# Fitting a helical minibinder to a Paenibacillus cofactor biosynthesis protein

A binder at this site has to cover leucine and methionine side chains spread across helices and strands, while also accommodating the charged residues and exposed backbone around them. The target is a dinitrogenase iron-molybdenum cofactor biosynthesis domain-containing protein from Paenibacillus, possibly a single domain of it, and the binder has 64 residues. All structures and binding effects here are model predictions, not experimental findings.

Target sequence: MRIAFASIDGRHIDGHFGLCTAFSIFELKGGRYRWLESRSVAERQDEAEHDCRMETRVQLIGDCTLLFVCSIGGEAEKRLRQEGIMTLKTESEAEIIPQLDRLLSLMKGDAPLWLLQALRRADKNK

Starting binder: MSPEEELARYREILAELREQAREIERQMERAEGRDPEKYRELQDAYQIVAMAIVVYMELIEELQ

Predicted structure:
Amino acid sequence: MRIAFASIDGRHIDGHFGLCTAFSIFELKGGRYRWLESRSVAERQDEAEHDCRMETRVQLIGDCTLLFVCSIGGEAEKRLRQEGIMTLKTESEAEIIPQLDRLLSLMKGDAPLWLLQALRRADKNK
Amino acid sequence: MSPEEELARYREILAELREQAREIERQMERAEGRDPEKYRELQDAYQIVAMAIVVYMELIEELQ
Repeated sequence: MRIAFASIDGRHIDGHFGLCTAFSIFELKGGRYRWLESRSVAERQDEAEHDCRMETRVQLIGDCTLLFVCSIGGEAEKRLRQEGIMTLKTESEAEIIPQLDRLLSLMKGDAPLWLLQALRRADKNK
Repeated sequence: MSPEEELARYREILAELREQAREIERQMERAEGRDPEKYRELQDAYQIVAMAIVVYMELIEELQ
């Protein structure tokens, strides 16, 4: 599966979803991650509208399951959710690799077991 | 555990996590602009659930 990061330098998660100019794409497979590509936003002279900028970015990462970004507007977040893309907000200048390492730790069962069990118990008690 | 039993368990967990994610999304929508502290708490919970969903989706894909 594919994970998108809003990132200009390919190392740090930065920028607002509606203004970012590049996404770094990683593949998560077989208990490992690998960098796939950087996808640049094609800016056109007549794309001044927010909806056009938002839709361009949504389509650019449409094959991804998860997006990491520093900030995102509610409308854009809802549009991504409609495409099956969950969004995670990070602090400014958070690094990409630590986020991928956390995902791998969860895949190996290194997530706090108490948290996973608590989520399951709470769900069943509803 | 057999691969078939493991797959069934992962799918059950994934369905529970997706339901929890939808509930958190609803609560965040209600708290947005009204209760900033609760909104941040919900964001933290959503991060954990979203990451877990991605993990179980990948585990299921590997077993198929």

Each variant is built on, and compared with, the best design so far, called the reference.

## The two binder helices

The first change is Glu12 to Arg, in helix 1, where the glutamate has no steady target contact. With Arg12 in place, predicted binding is stronger than for the starting design, and this variant becomes the reference. The arginine lies against target Lys126. Since both are positive, the benefit may come from the longer side chain's reach rather than from charge pairing.

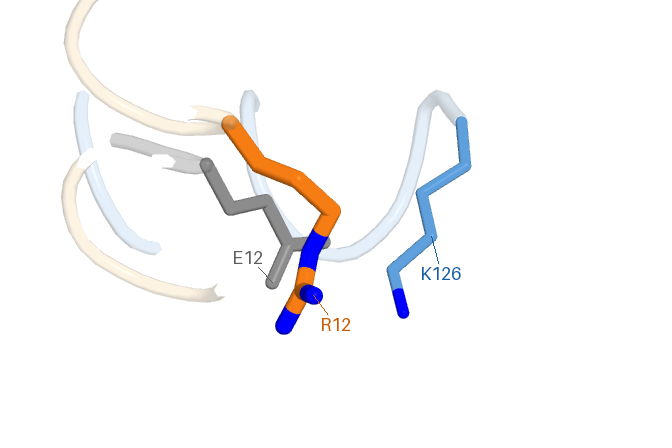
Glu12 to Arg beside target Lys126, with the old side chain gray, the new one orange and target residues blue. Only one of the repeated predictions is pictured each time, with dashes for its possible hydrogen bonds; the description keeps to bonds found in a majority of the models.

Four changes come together: Pro3 to Arg in helix 1, and Gln47 to Asn, Ala52 to Leu and Glu58 to Val in helix 2. Pro3 makes no steady contact, while the other three touch target Leu88, Leu115 and Met1, respectively. Carrying all four, the binder is predicted to bind more strongly, and the set is kept.

Arg3 stays free. Asn47 retains target Leu88 and adds a hydrogen bond to the Lys89 backbone. Leu52 meets target Leu106 and Pro112, and Val58 nestles among Met1, Leu28 and Met107. Helix 1 also gains contacts with target Trp114, Leu115 and Leu119. Better hydrophobic coverage plausibly helps, but this variant cannot divide the credit.

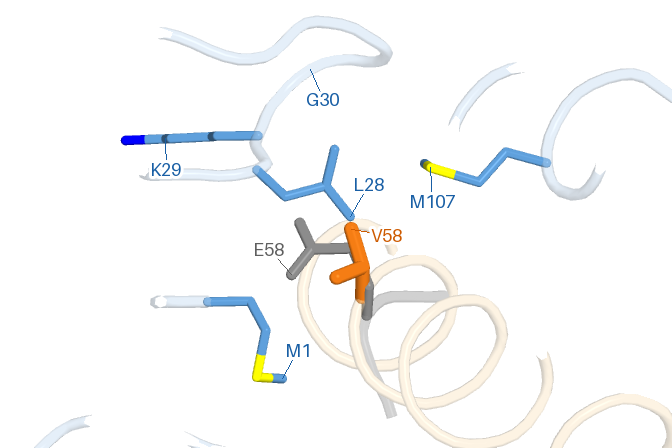
Glu58 to Val with target Met1, Leu28, Lys29, Gly30 and Met107.

## Helix 2 and the target's strands

Glu61, which only grazes target Met1, changes to Ile. If this change is introduced, the model expects binding to weaken greatly, so Glu61 stays. Isoleucine finds no steady partner, and binder contacts with target Pro112, Trp114 and Leu119 disappear. This edge position may prefer a polar group, though the local contacts hardly explain so large a loss.

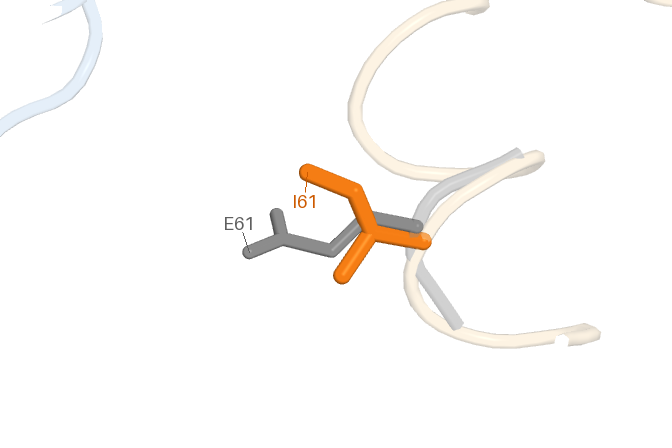
Glu61 to Ile, with the old binder laid onto the new pose and no target residue close enough to draw.

Asn47 to Gln restores the starting residue where asparagine touches target Leu88 and bonds to the Lys89 backbone. Evaluated alone, it gives a looser predicted binder and is dropped. Glutamine keeps Leu88 but loses the hydrogen bond, and several helix 1 contacts go too. Its extra methylene probably misplaces the amide.

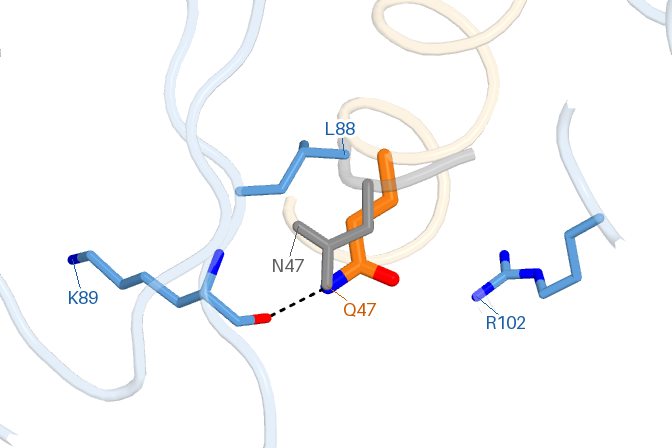
Asn47 to Gln with target Leu88, Lys89 and Arg102.

The next variant combines Tyr46 to Gln, Ile53 to Val, Val58 to Thr and Glu62 to His. Tyr46 and Ile53 rest on target Met86, Val58 contacts Met1, Leu28 and Met107, and Glu62 bonds to the Gly30 backbone. The prediction is a far weaker hit, and the reference stands.

Val53 keeps target Met86, but Gln46 and His62 have no steady partners and Thr58 only brushes Met1. The binder shifts, gaining salt bridges to target Asp123 and losing the one from its Glu25 to target Arg81. Several anchors vanish together, so no single change can be blamed.

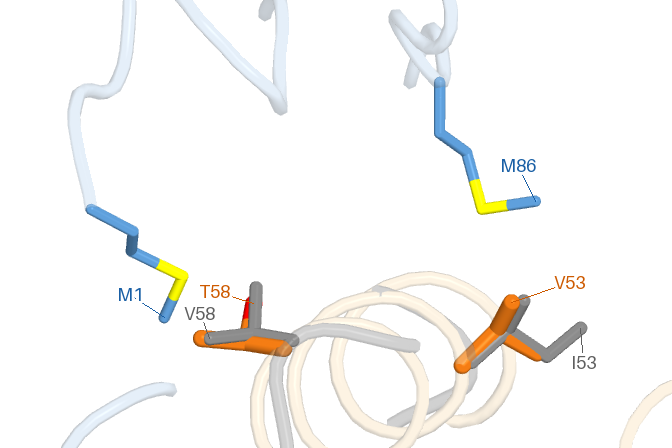
Val58 to Thr and Ile53 to Val with target Met1 and Met86, the old binder laid onto the new pose.

Asn47 to Asp keeps the shape of the residue that contacts target Leu88 and the Lys89 backbone, but adds a charge. With Asp47, modelled binding is much weaker, so asparagine remains. The Leu88 contact survives, while the hydrogen bond and binder Gln43's contact with Lys89 do not. Aspartate cannot donate a side-chain hydrogen bond, and probably leaves an unpaired charge beside the leucine.

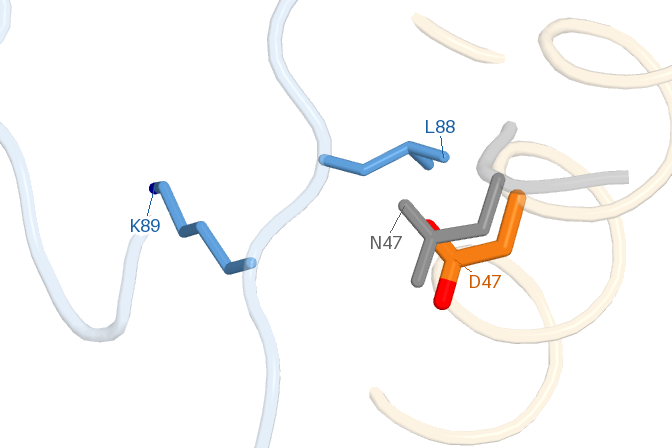
Asn47 to Asp with target Leu88 and Lys89.

Ala50, which sits against target Met86, changes to Arg. Carrying it, the binder is predicted to be far weaker, and alanine is retained. Arginine touches target Met86 and Leu88, pairs with Glu77 and bonds to the Thr87 backbone. Yet the pose shifts, and the binder loses target Arg81 and Trp114. The bulk seems to displace the binder at a cost that the new bonds cannot repay.

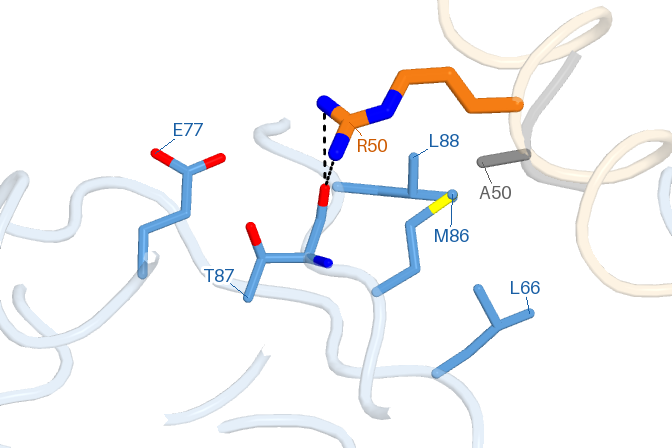
Ala50 to Arg with target Leu66, Glu77, Met86, Thr87 and Leu88.

Tyr46 to Met replaces another partner of target Met86. If methionine goes in, binding is expected to weaken, so the change is discarded. Met46 makes no steady contact, and binder Gln20 loses target Trp114. The broad aromatic ring probably covers this spot better than a flexible chain.

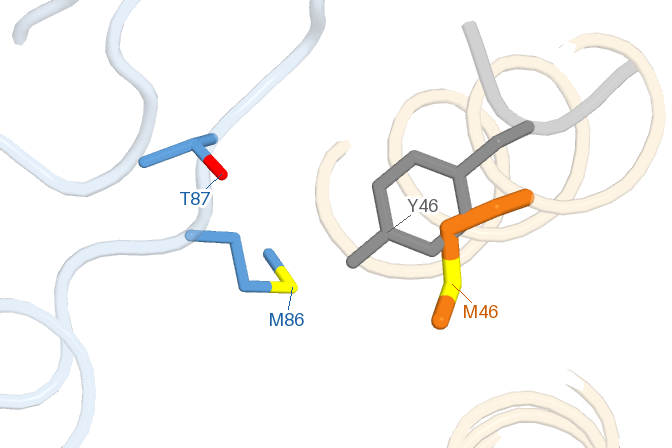
Tyr46 to Met with target Met86 and Thr87.

## The hydrophobic face and its rim

Next is Ile48 to Arg, where the isoleucine only just reaches target Arg102. The resulting binder is predicted to be tighter and becomes the reference. Arg48 has no steady partner, while binder Met51 regains target Phe68 and Gln20 loses Trp114. These contacts do not clearly explain the gain.

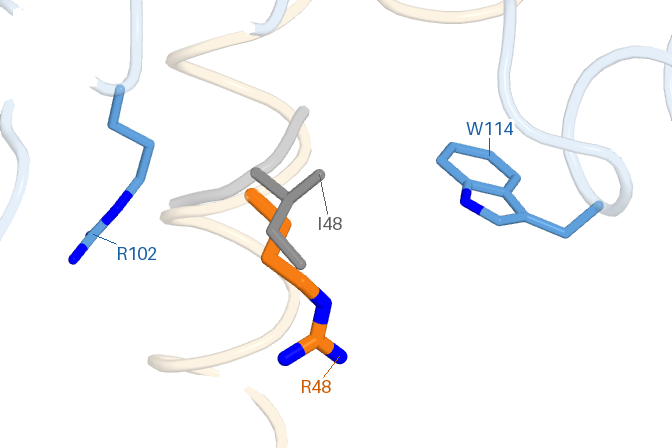
Ile48 to Arg with target Arg102 and Trp114.

Glu29, a helix 1 residue without steady target contact, changes to Tyr. The variant is a comparable hit by prediction and is not adopted. Tyrosine finds no partner either, suggesting that this position lies outside the working interface.

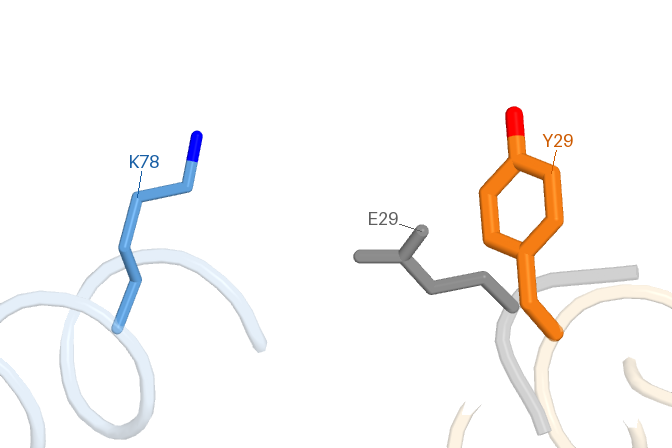
Glu29 to Tyr with target Lys78.

Ile53 to Val is now tried alone, trimming a side chain that lies on target Met86. With valine, computed binding is about the same, and Ile53 stays. The Met86 contact persists, so the missing carbon seems dispensable. This change is therefore unlikely to explain the earlier loss when it came with three others.

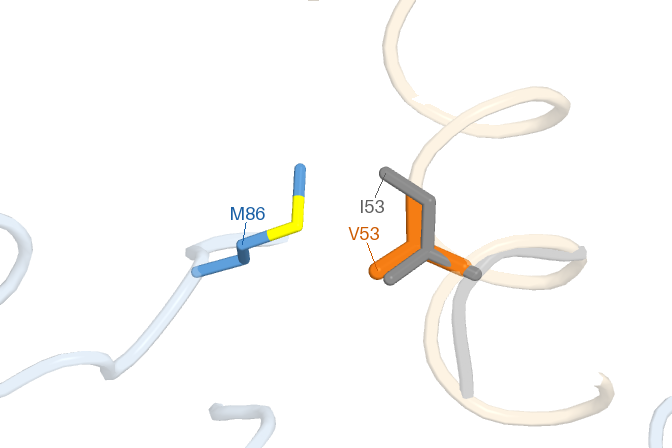
Ile53 to Val with target Met86.

Leu52, now touching target Leu106, Pro112 and Trp114, changes to Phe. Carrying the ring, the binder is predicted to be no different, and leucine is kept. Phenylalanine meets the same three residues, so there appears to be room here but little extra surface to gain.

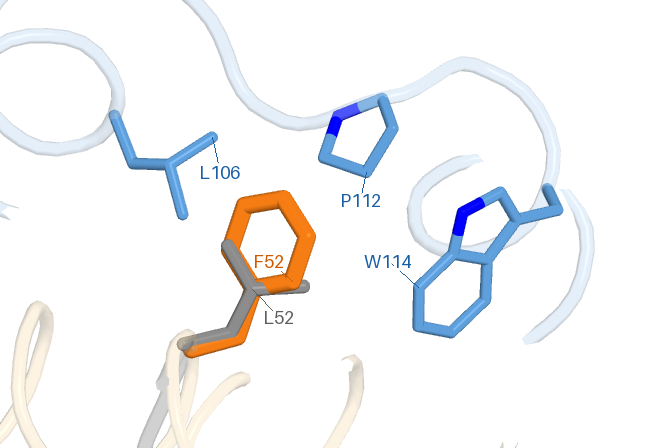
Leu52 to Phe with target Leu106, Pro112 and Trp114.

Asn47 to Glu again alters the partner of target Leu88 and the Lys89 backbone. If glutamate is introduced, predicted binding stays about level, and the reference is unchanged. Glu47 keeps Leu88 and trades the hydrogen bond for a salt bridge with target Arg102. That bridge plausibly supplies the compensation that neutral glutamine and shorter aspartate lack, although those were tried before Arg48 was present.

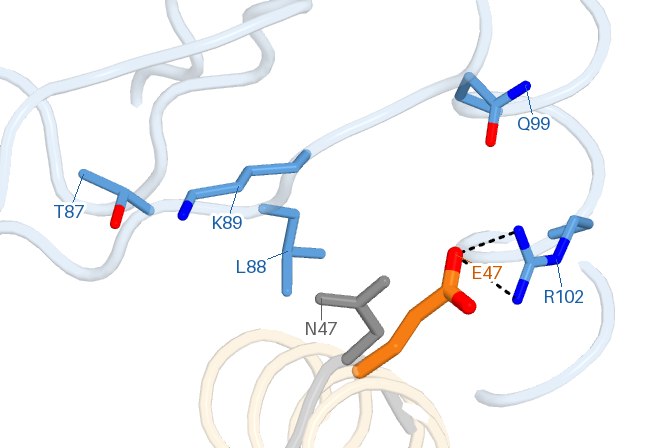
Asn47 to Glu with target Thr87, Leu88, Lys89, Gln99 and Arg102.

Glu16 to Leu, Gln43 to Trp, Val55 to Ile and Glu61 to Gln are evaluated together. Glu16 lies along target Leu115, Ala118 and Leu119, Gln43 touches Lys89, Val55 contacts Leu106 and Met107, and Glu61 grazes Met1. The result is a much looser predicted binder, and none is kept. The model cannot place it reliably, so neither new contacts nor a culprit can be identified.

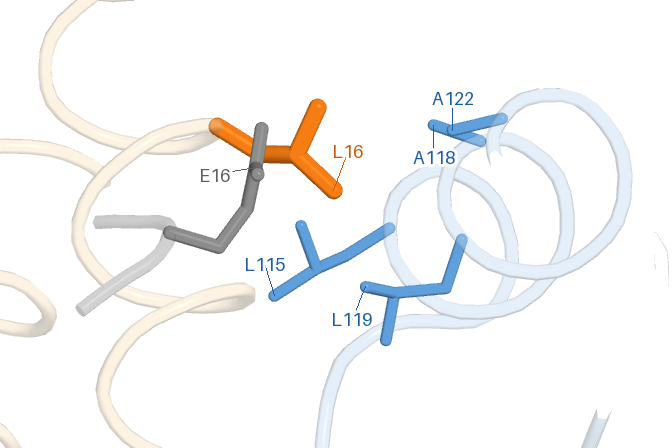
Glu16 to Leu with target Leu115, Ala118, Leu119 and Ala122.

## The Gly30 loop and the target's helices

Glu62, which bonds to the backbone of target Gly30, changes to Asp. The binder with Asp62 is a stronger predicted hit and becomes the reference. The Gly30 bond remains, and binder Glu61 gains one to the target Met1 backbone. The shorter side chain may seat this end of the helix where both bonds can form.

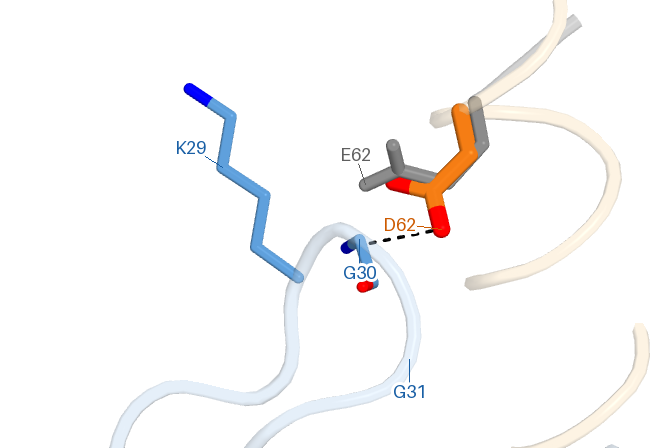
Glu62 to Asp with target Lys29, Gly30 and Gly31.

Leu52 to Tyr puts a hydroxyl-bearing ring where leucine meets target Leu106, Pro112 and Trp114. With tyrosine, predicted binding is about equal, so Leu52 remains. All three contacts persist. Binder Leu17 gains target Trp114, while Arg12 loses its salt bridge to target Asp123 and Met51 loses Phe68. As with phenylalanine, the ring seems merely tolerated.

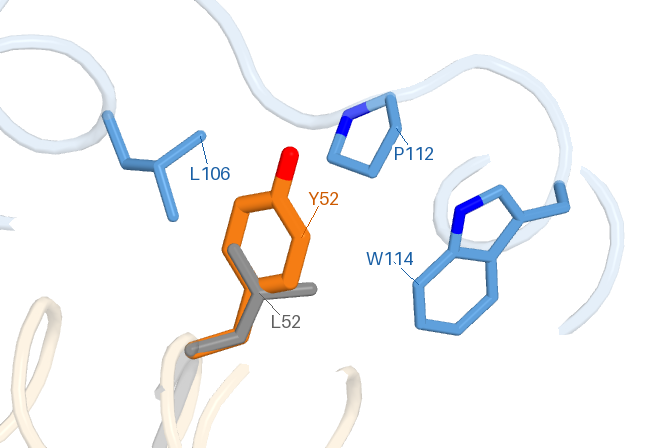
Leu52 to Tyr with target Leu106, Pro112 and Trp114.

Met28, in helix 1 and without a steady target partner, changes to Gln. Carrying it, the binder is expected to bind much as before, and the change is not taken up. Glutamine only skims target Arg81, probably too lightly to matter.

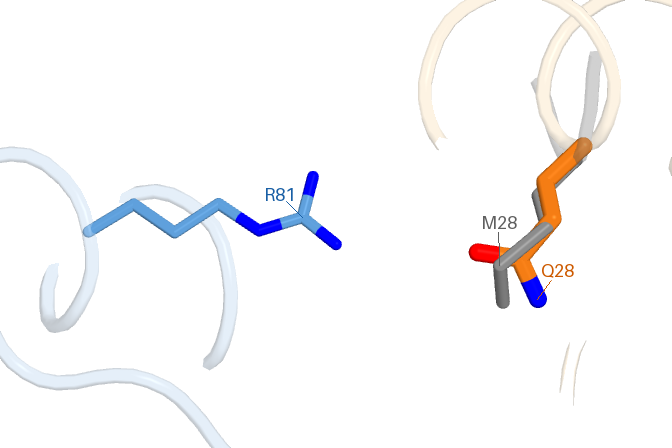
Met28 to Gln with target Arg81.

## What this target wants

The best design is the Asp62 variant, which also carries Arg3, Arg12, Asn47, Arg48, Leu52 and Val58. It is predicted to bind far better than the start, with a confidently modelled interface.

Final binder: MSREEELARYRRILAELREQAREIERQMERAEGRDPEKYRELQDAYNRVAMLIVVYMVLIEDLQ

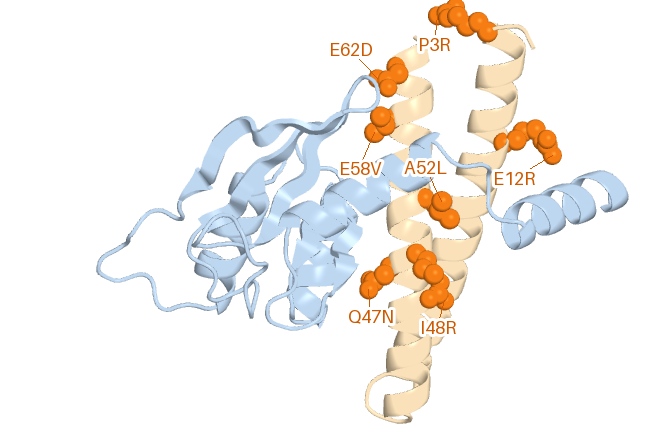
The final complex, with the target pale blue, the binder pale orange and side chains that differ from the start as orange spheres.

The predictions favor a hydrophobic stripe along binder helix 2. Met51 lies at its center, against target Phe68, Leu88, Arg102, Leu103 and Leu106, supported by binder Val54, Val55, Met57 and Val58. Position 50 suits a small residue, 46 prefers tyrosine to methionine, 52 accepts leucine or an aromatic ring, and 53 takes isoleucine or valine. From helix 1, Ile13, Glu16, Leu17 and Gln20 cover the target's helix around Trp114 to Leu119.

Around this core, the models favor well-placed polar groups: binder Asn47 at the target Lys89 backbone (or Glu47 reaching Arg102), Glu61 and Asp62 at the Met1 and Gly30 backbones, and Arg12 and Glu25 pairing with target Asp123 and Arg81. Arginine is also preferred to isoleucine at binder position 48. They disfavor Gln or Asp at 47, Ile at 61, and a bulky Arg at 50, whose added contacts come with a displaced binder.